# Side-chain swaps in a nanobody designed against glutathione peroxidase

The starting design is a 123-residue nanobody aimed at a protein from Pseudomonadota annotated as glutathione peroxidase, possibly just one domain of it. All the structures and binding outcomes here come from computation, and none has been measured.

Target sequence: MNDITQLPPFPDRLSVDPRSPYYNAAVLEHDVGIKLDNKERINVEEYCISEGWIKVAAGKARDRKGNPMTIKVKGKVEPFYR

Starting nanobody: QVQLVESGGGLVQAGGSLRLSCAASGSISGFFIMGWYRQAPGKERELVAAITYDGDTYYADSVKGRFTISRDNAKNTVYLQMNSLKPEDTAVYYCNFSLGNELTTDESDSNYWGKGTPVTVSS

Residues are numbered sequentially along each chain, without an antibody numbering scheme.

In the starting model, the nanobody sits across the target's strands around Val56 and Ile71 and the loop between them. CDR1 rests against the target's Asp63, Arg64 and Met69, while CDR2 hydrogen-bonds to the loop backbone from Lys60 to Arg62. CDR3 pairs with the strand backbone at Thr70 and Lys72 and forms salt bridges with Lys55, Lys72 and Lys74. The framework touches the target's Ile71, Lys39 and Arg41.

Each step makes a swap in the incumbent, the best design so far, and is judged against it. Swapped residues always belong to the binder.

Step 1. What does N101K do beside a target carboxylate? Asn101, in CDR3, touches the target's Asp63 and Met69, hydrogen-bonds to the Pro68 backbone and pairs backbone to backbone with Thr70. Result: the swap is expected to hurt. Lysine forms a salt bridge with Asp63 and keeps the Met69 and Thr70 contacts, but loses the Pro68 bond. The new charge pair apparently cannot pay for that loss.

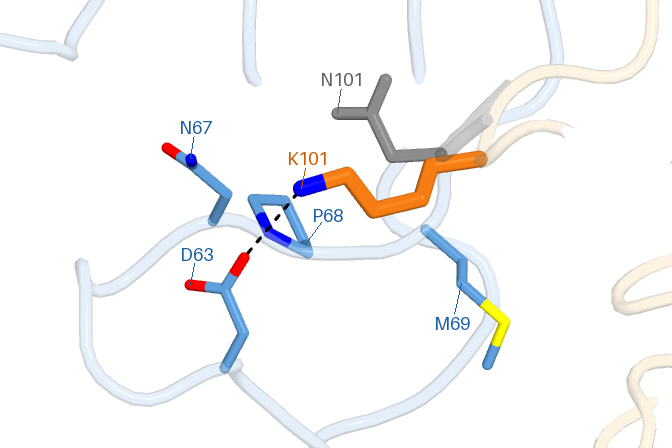
N101K beside Asp63, Asn67, Pro68 and Met69, with the old side chain gray, the new one orange and target residues blue. Each close-up shows one of several predicted models, with close polar atoms joined by dashes; some don't hold up in repeat predictions, and the text doesn't count them.

Step 2. How does L103F fare along the target's strand? Leu103, in CDR3, lies against the target's Ile71 and makes backbone hydrogen bonds with Thr70 and Lys72. Result: a predicted loss. Phenylalanine keeps the same partners, so the contacts do not explain the drop.

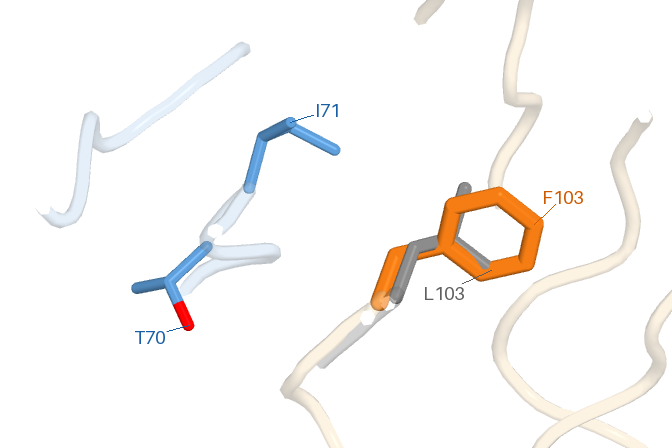
L103F with the target's Thr70 and Ile71.

Step 3. What about a smaller polar residue, N101S? Asn101 reaches the target's Asp63, Pro68, Met69 and Thr70. Result: this variant is expected to be a weaker binder. Serine retains Met69 and the Thr70 pairing but misses Asp63 and Pro68. As with lysine, the missing Pro68 hydrogen bond is a likely cost.

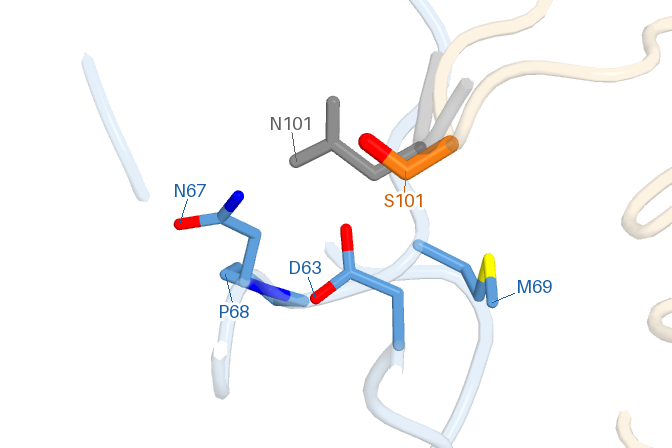
N101S near the target's Asp63, Asn67, Pro68 and Met69.

Step 4. Does N101D, which keeps the shape and adds a charge, make a difference? Asn101 lies against the target's Asp63 while bonding to the Pro68 backbone. Result: it is predicted to be strongly deleterious. The pose shifts, and although aspartate finds a salt bridge with Arg64, the Pro68, Met69 and Thr70 contacts go. Aspartate lacks the amide's hydrogen-bond donor and is probably repelled by Asp63.

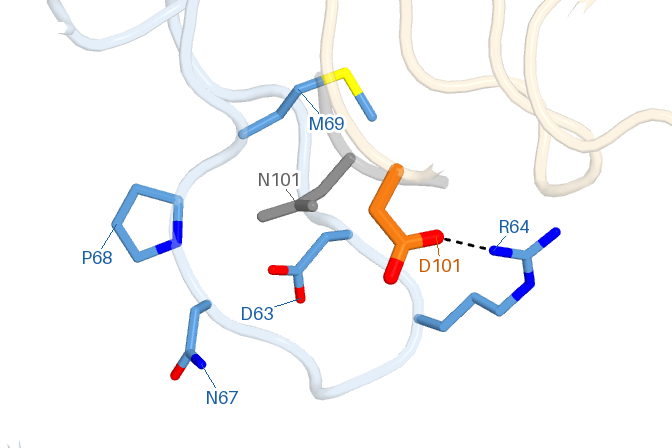
N101D among the target's Asp63, Arg64, Asn67, Pro68 and Met69.

Step 5. What happens when E102F trades an acid for a ring? Glu102, in CDR3, lies against the target's Lys55 and Lys72, forming a salt bridge with Lys55. Result: a large predicted loss. The variant cannot be placed reliably, so its contacts are unknown. Removing a negative charge from between lysines is a plausible cause.

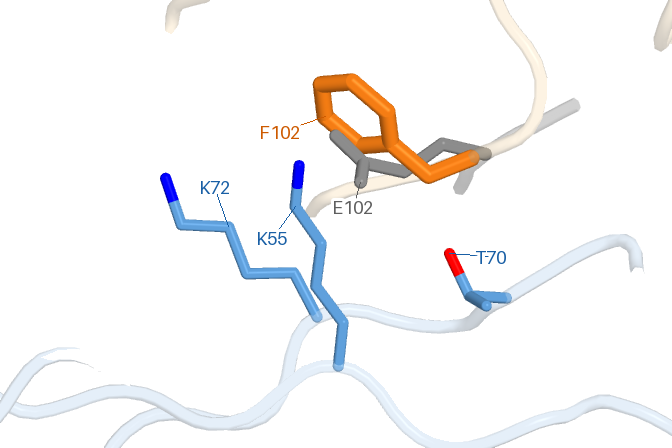
E102F with the target's Lys55, Thr70 and Lys72.

Step 6. Does F32L matter at the edge of the interface? Phe32, in CDR1, only grazes the target's Met69. Result: the swap is expected to help, and it joins the incumbent. Leucine settles against Met69, though the binder's Leu103 loses its contact with the target's Ile71. The smaller, more flexible side chain may fit more easily beside the methionine.

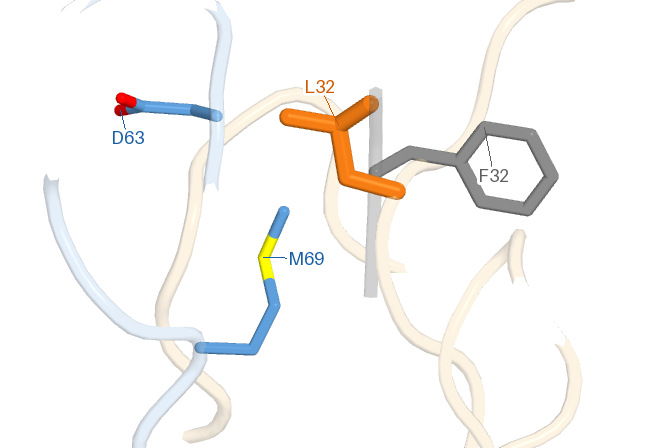
F32L near the target's Asp63 and Met69.

Step 7. How does Y58E change things in CDR2? Tyr58 covers the target's hydrophobic Val56 and Ile71. Result: it is predicted to be neutral, and the incumbent stays. Glutamate leaves Val56 but keeps Ile71, touches the target's Ala58 and hydrogen-bonds to the Gly59 backbone. These new contacts may offset the loss of the ring.

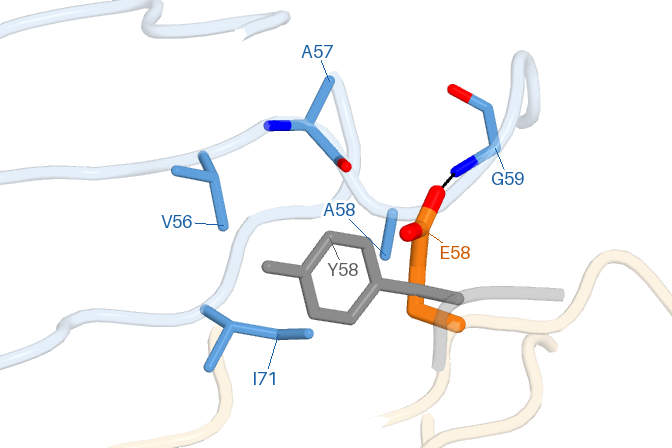
Y58E beside the target's Val56, Ala57, Ala58, Gly59 and Ile71.

Step 8. What comes of reversing a charge with D56K? Asp56, in CDR2, touches the target's Gly59 and hydrogen-bonds to the backbone of Lys60 and Ala61. Result: the variant is expected to be a much weaker binder. Lysine keeps only the Gly59 contact. A carboxylate can accept hydrogen bonds from backbone NH groups and lysine cannot, which probably explains much of the drop.

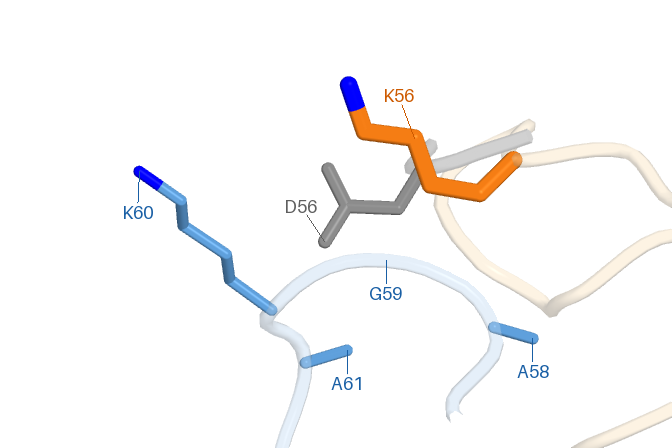
D56K at the target's Ala58, Gly59, Lys60 and Ala61.

Step 9. What does a polar side chain bring in I33N? Ile33, in CDR1, makes only glancing contact with the target's Ala58, Met69 and Thr70. Result: the swap is expected to hurt badly. No trustworthy binding arrangement emerges. An amide may be a poor match for this largely nonpolar patch, where it could give up water without finding a partner.

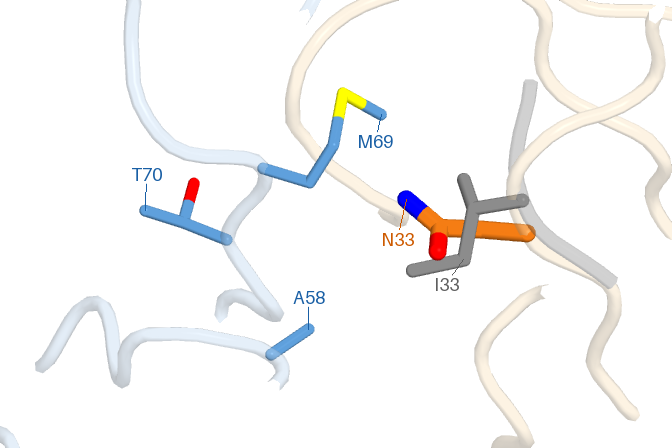
I33N with the target's Ala58, Met69 and Thr70.

Step 10. And an aromatic one, I33F? Ile33 still just brushes the target's Ala58, Met69 and Thr70. Result: a predicted gain, carried forward alongside F32L. The ring presses against those residues and reaches Ile71 too, apparently filling space that isoleucine leaves open. Some other contacts lapse, including the one between the binder's Leu32 and the target's Met69.

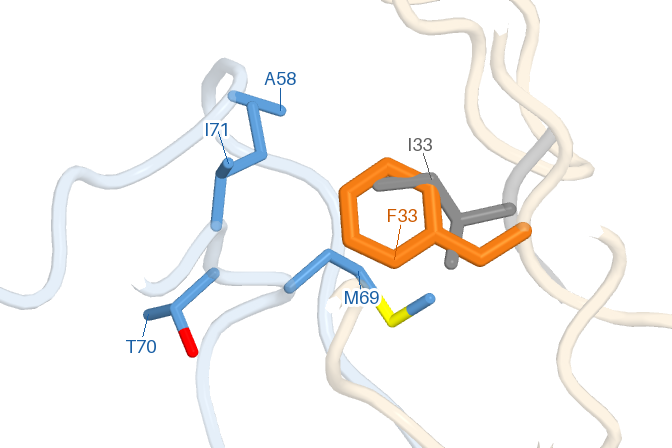
I33F with the target's Ala58, Met69, Thr70 and Ile71.

Step 11. How does added bulk play out in T52W? Thr52, in CDR2, nestles against the target's Ala61 and Met69. Result: this swap is predicted to be highly deleterious. The position of the variant on the target is too uncertain to read contacts from. Tryptophan may simply be too large for the space threonine occupies.

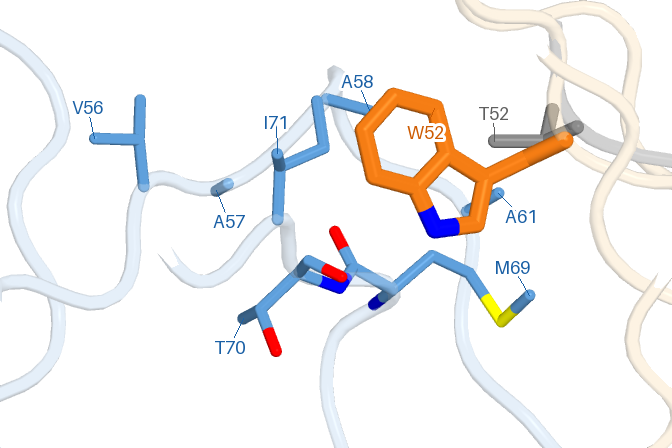
T52W, with the variant laid onto the earlier design's pose, near the target's Val56 to Ala58, Ala61 and Met69 to Ile71.

Step 12. What if E102G removes a side chain altogether? Glu102 holds its salt bridge to the target's Lys55. Result: another large predicted loss, with no dependable model of the complex. Glycine may loosen CDR3, but the similar outcome with phenylalanine points to the missing carboxylate as the shared cause.

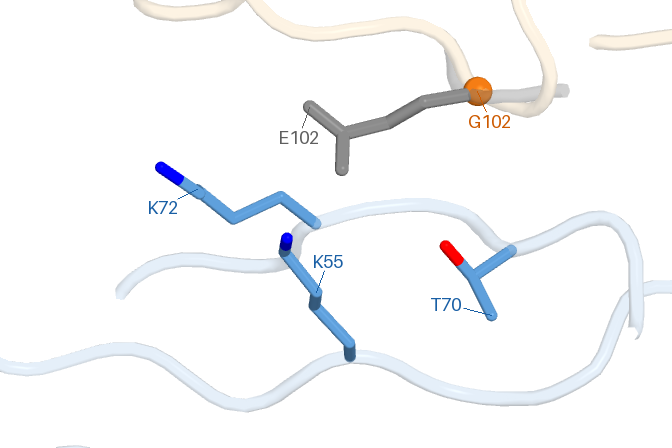
E102G with the target's Lys55, Thr70 and Lys72.

Step 13. Does T57I register with the target? Thr57, in CDR2, only skims the target's Ala58. Result: it is expected to hurt. Isoleucine makes no closer contact, and the binder's neighboring Tyr58 slips off the target's Val56. The effect may be indirect, and the contacts offer no firm explanation.

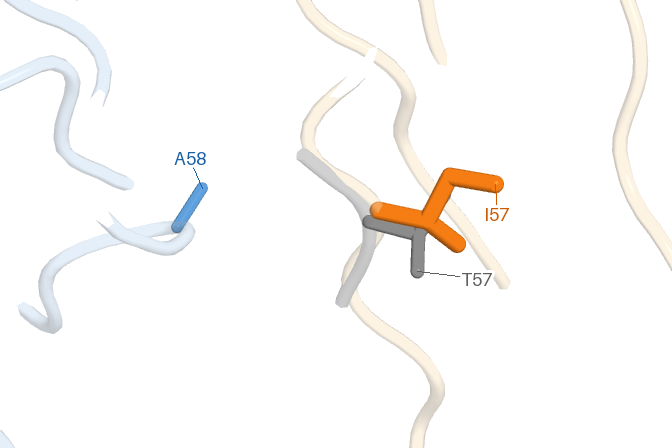
T57I next to the target's Ala58.

Step 14. How does an aliphatic side chain compare in F33L? Phe33 spans the target's Ala58, Met69, Thr70 and Ile71. Result: the variant is expected to be a weaker binder. Leucine holds only Met69. The binder's Leu32 and Thr52 regain contact with the target's Met69 and Ala58 respectively, but this seems not to replace the ring's broad coverage.

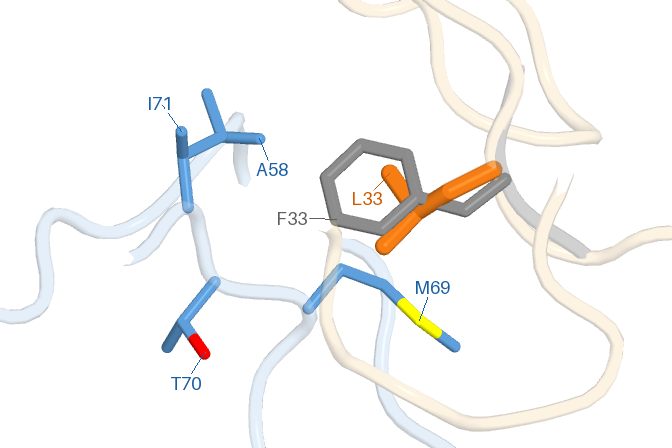
F33L with the target's Ala58, Met69, Thr70 and Ile71.

Step 15. What does D106Y do farther along CDR3? Asp106 forms salt bridges with the target's Lys72 and Lys74. Result: a steep predicted loss. Tyrosine leans on Lys74, but the salt bridges disappear and several contacts elsewhere rearrange. These lysines appear to need an opposite charge more than a surface to rest on.

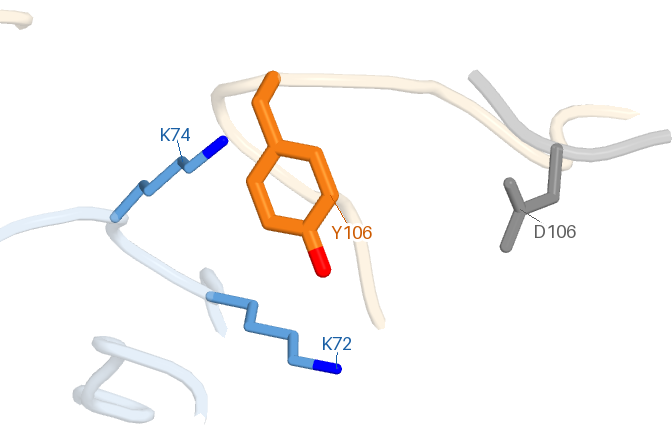
D106Y, with the old binder laid onto the new pose, beside the target's Lys72 and Lys74.

Step 16. How does N101D behave now that Leu32 and Phe33 are in place? Asn101 still contacts the target's Asp63, Pro68, Met69 and Thr70. Result: it is again predicted to be strongly deleterious. This time the Met69 contact and Thr70 pairing survive, yet the Pro68 bond is lost and the carboxylate sits close to Asp63. That suggests the local chemistry is costly even without the earlier shift in pose.

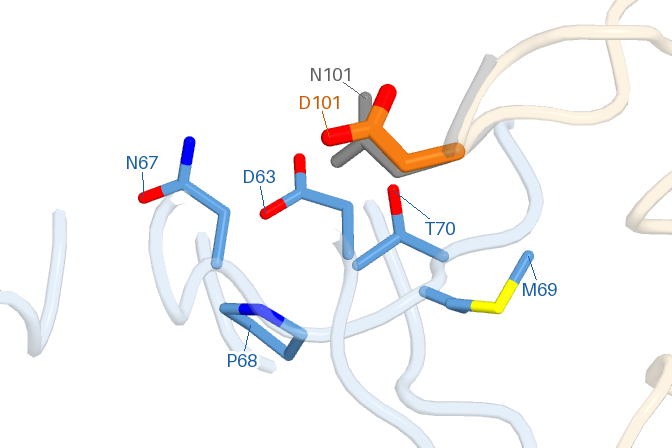
N101D among the target's Asp63, Asn67, Pro68, Met69 and Thr70.

Step 17. What is the effect of a short amide, Y58N? The binder's Tyr58 now rests on the target's Val56, Ala58 and Ile71. Result: the swap is expected to hurt. Asparagine keeps only Ile71, and the binder's Tyr53 loses touch with the target's Met69. Unlike glutamate, asparagine seems to offer nothing in exchange for the ring.

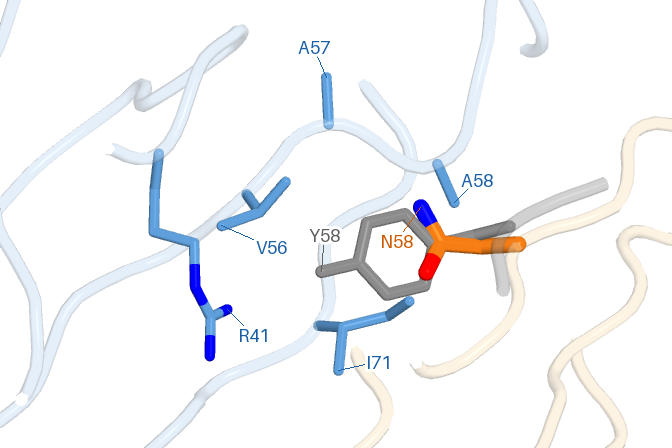
Y58N near the target's Arg41, Val56, Ala57, Ala58 and Ile71.

Step 18. Where does a small branched residue land with F33V? Phe33 lies across the target's Ala58, Met69, Thr70 and Ile71. Result: this is expected to be a much weaker binder. Valine touches only Met69, despite added contacts from the binder's Leu32 and Glu102. It fares worse than leucine, consistent with a smaller side chain leaving more space unfilled.

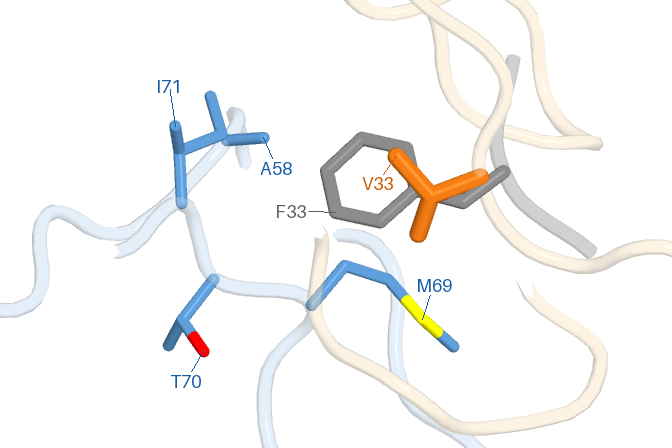
F33V with the target's Ala58, Met69, Thr70 and Ile71.

Step 19. What does proline do in Y58P? The binder's Tyr58 contacts the target's Val56, Ala58 and Ile71. Result: no real change is predicted, so tyrosine stays. Proline gives up Val56 but touches Ala58 and Ile71, as glutamate does. Asparagine misses Ala58, so covering that pair may matter more than being aromatic.

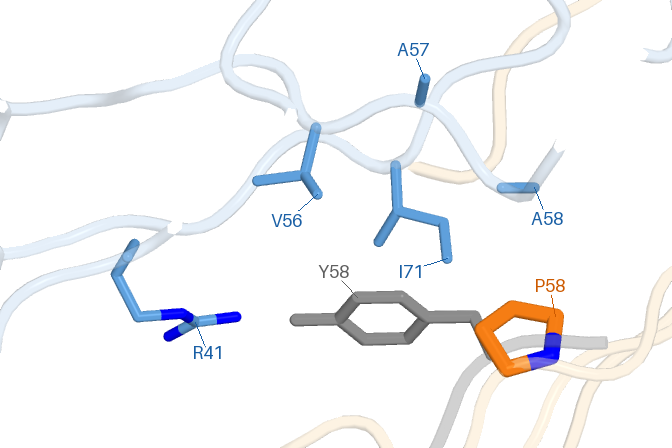
Y58P near the target's Arg41, Val56, Ala57, Ala58 and Ile71.

The best design overall carries F32L+I33F. It is expected to be a much stronger binder than the starting nanobody, and its interface is modelled with confidence.

Final nanobody: QVQLVESGGGLVQAGGSLRLSCAASGSISGFLFMGWYRQAPGKERELVAAITYDGDTYYADSVKGRFTISRDNAKNTVYLQMNSLKPEDTAVYYCNFSLGNELTTDESDSNYWGKGTPVTVSS

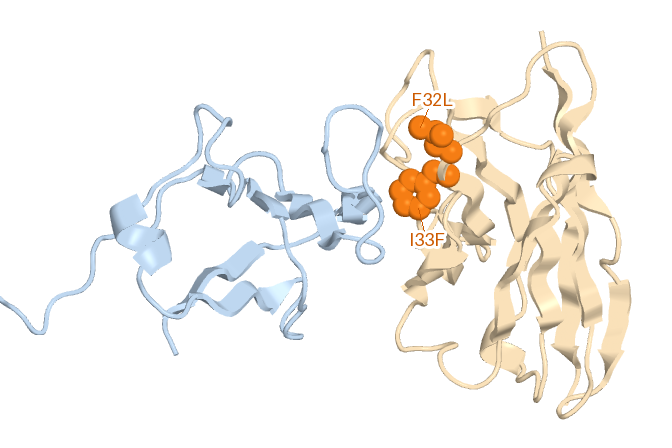
The whole final complex, with the target pale blue, the binder pale orange and side chains that differ from the start as orange spheres.

So what does this target want? The predictions favor a broad hydrophobic side chain at binder position 33, with phenylalanine covering the target's Ala58, Met69, Thr70 and Ile71. They prefer leucine to phenylalanine at binder positions 32 and 103, although Leu32 is no longer a main contact in the final model. Binder position 58 is more forgiving, accepting tyrosine, glutamate or proline.

Around that center, the predictions favor specific polar partners. The binder's Asp56 engages the target's loop backbone, its Asn101 bonds to Pro68, and the backbone of its residues 101 and 103 pairs with the target's strand. The binder's acidic Glu102 and Asp106 meet the target's Lys55, Lys72 and Lys74.

The predictions argue most strongly against removing those acids, placing a negative charge beside the target's Asp63, crowding binder position 52 with tryptophan, or putting a small or polar residue at binder position 33.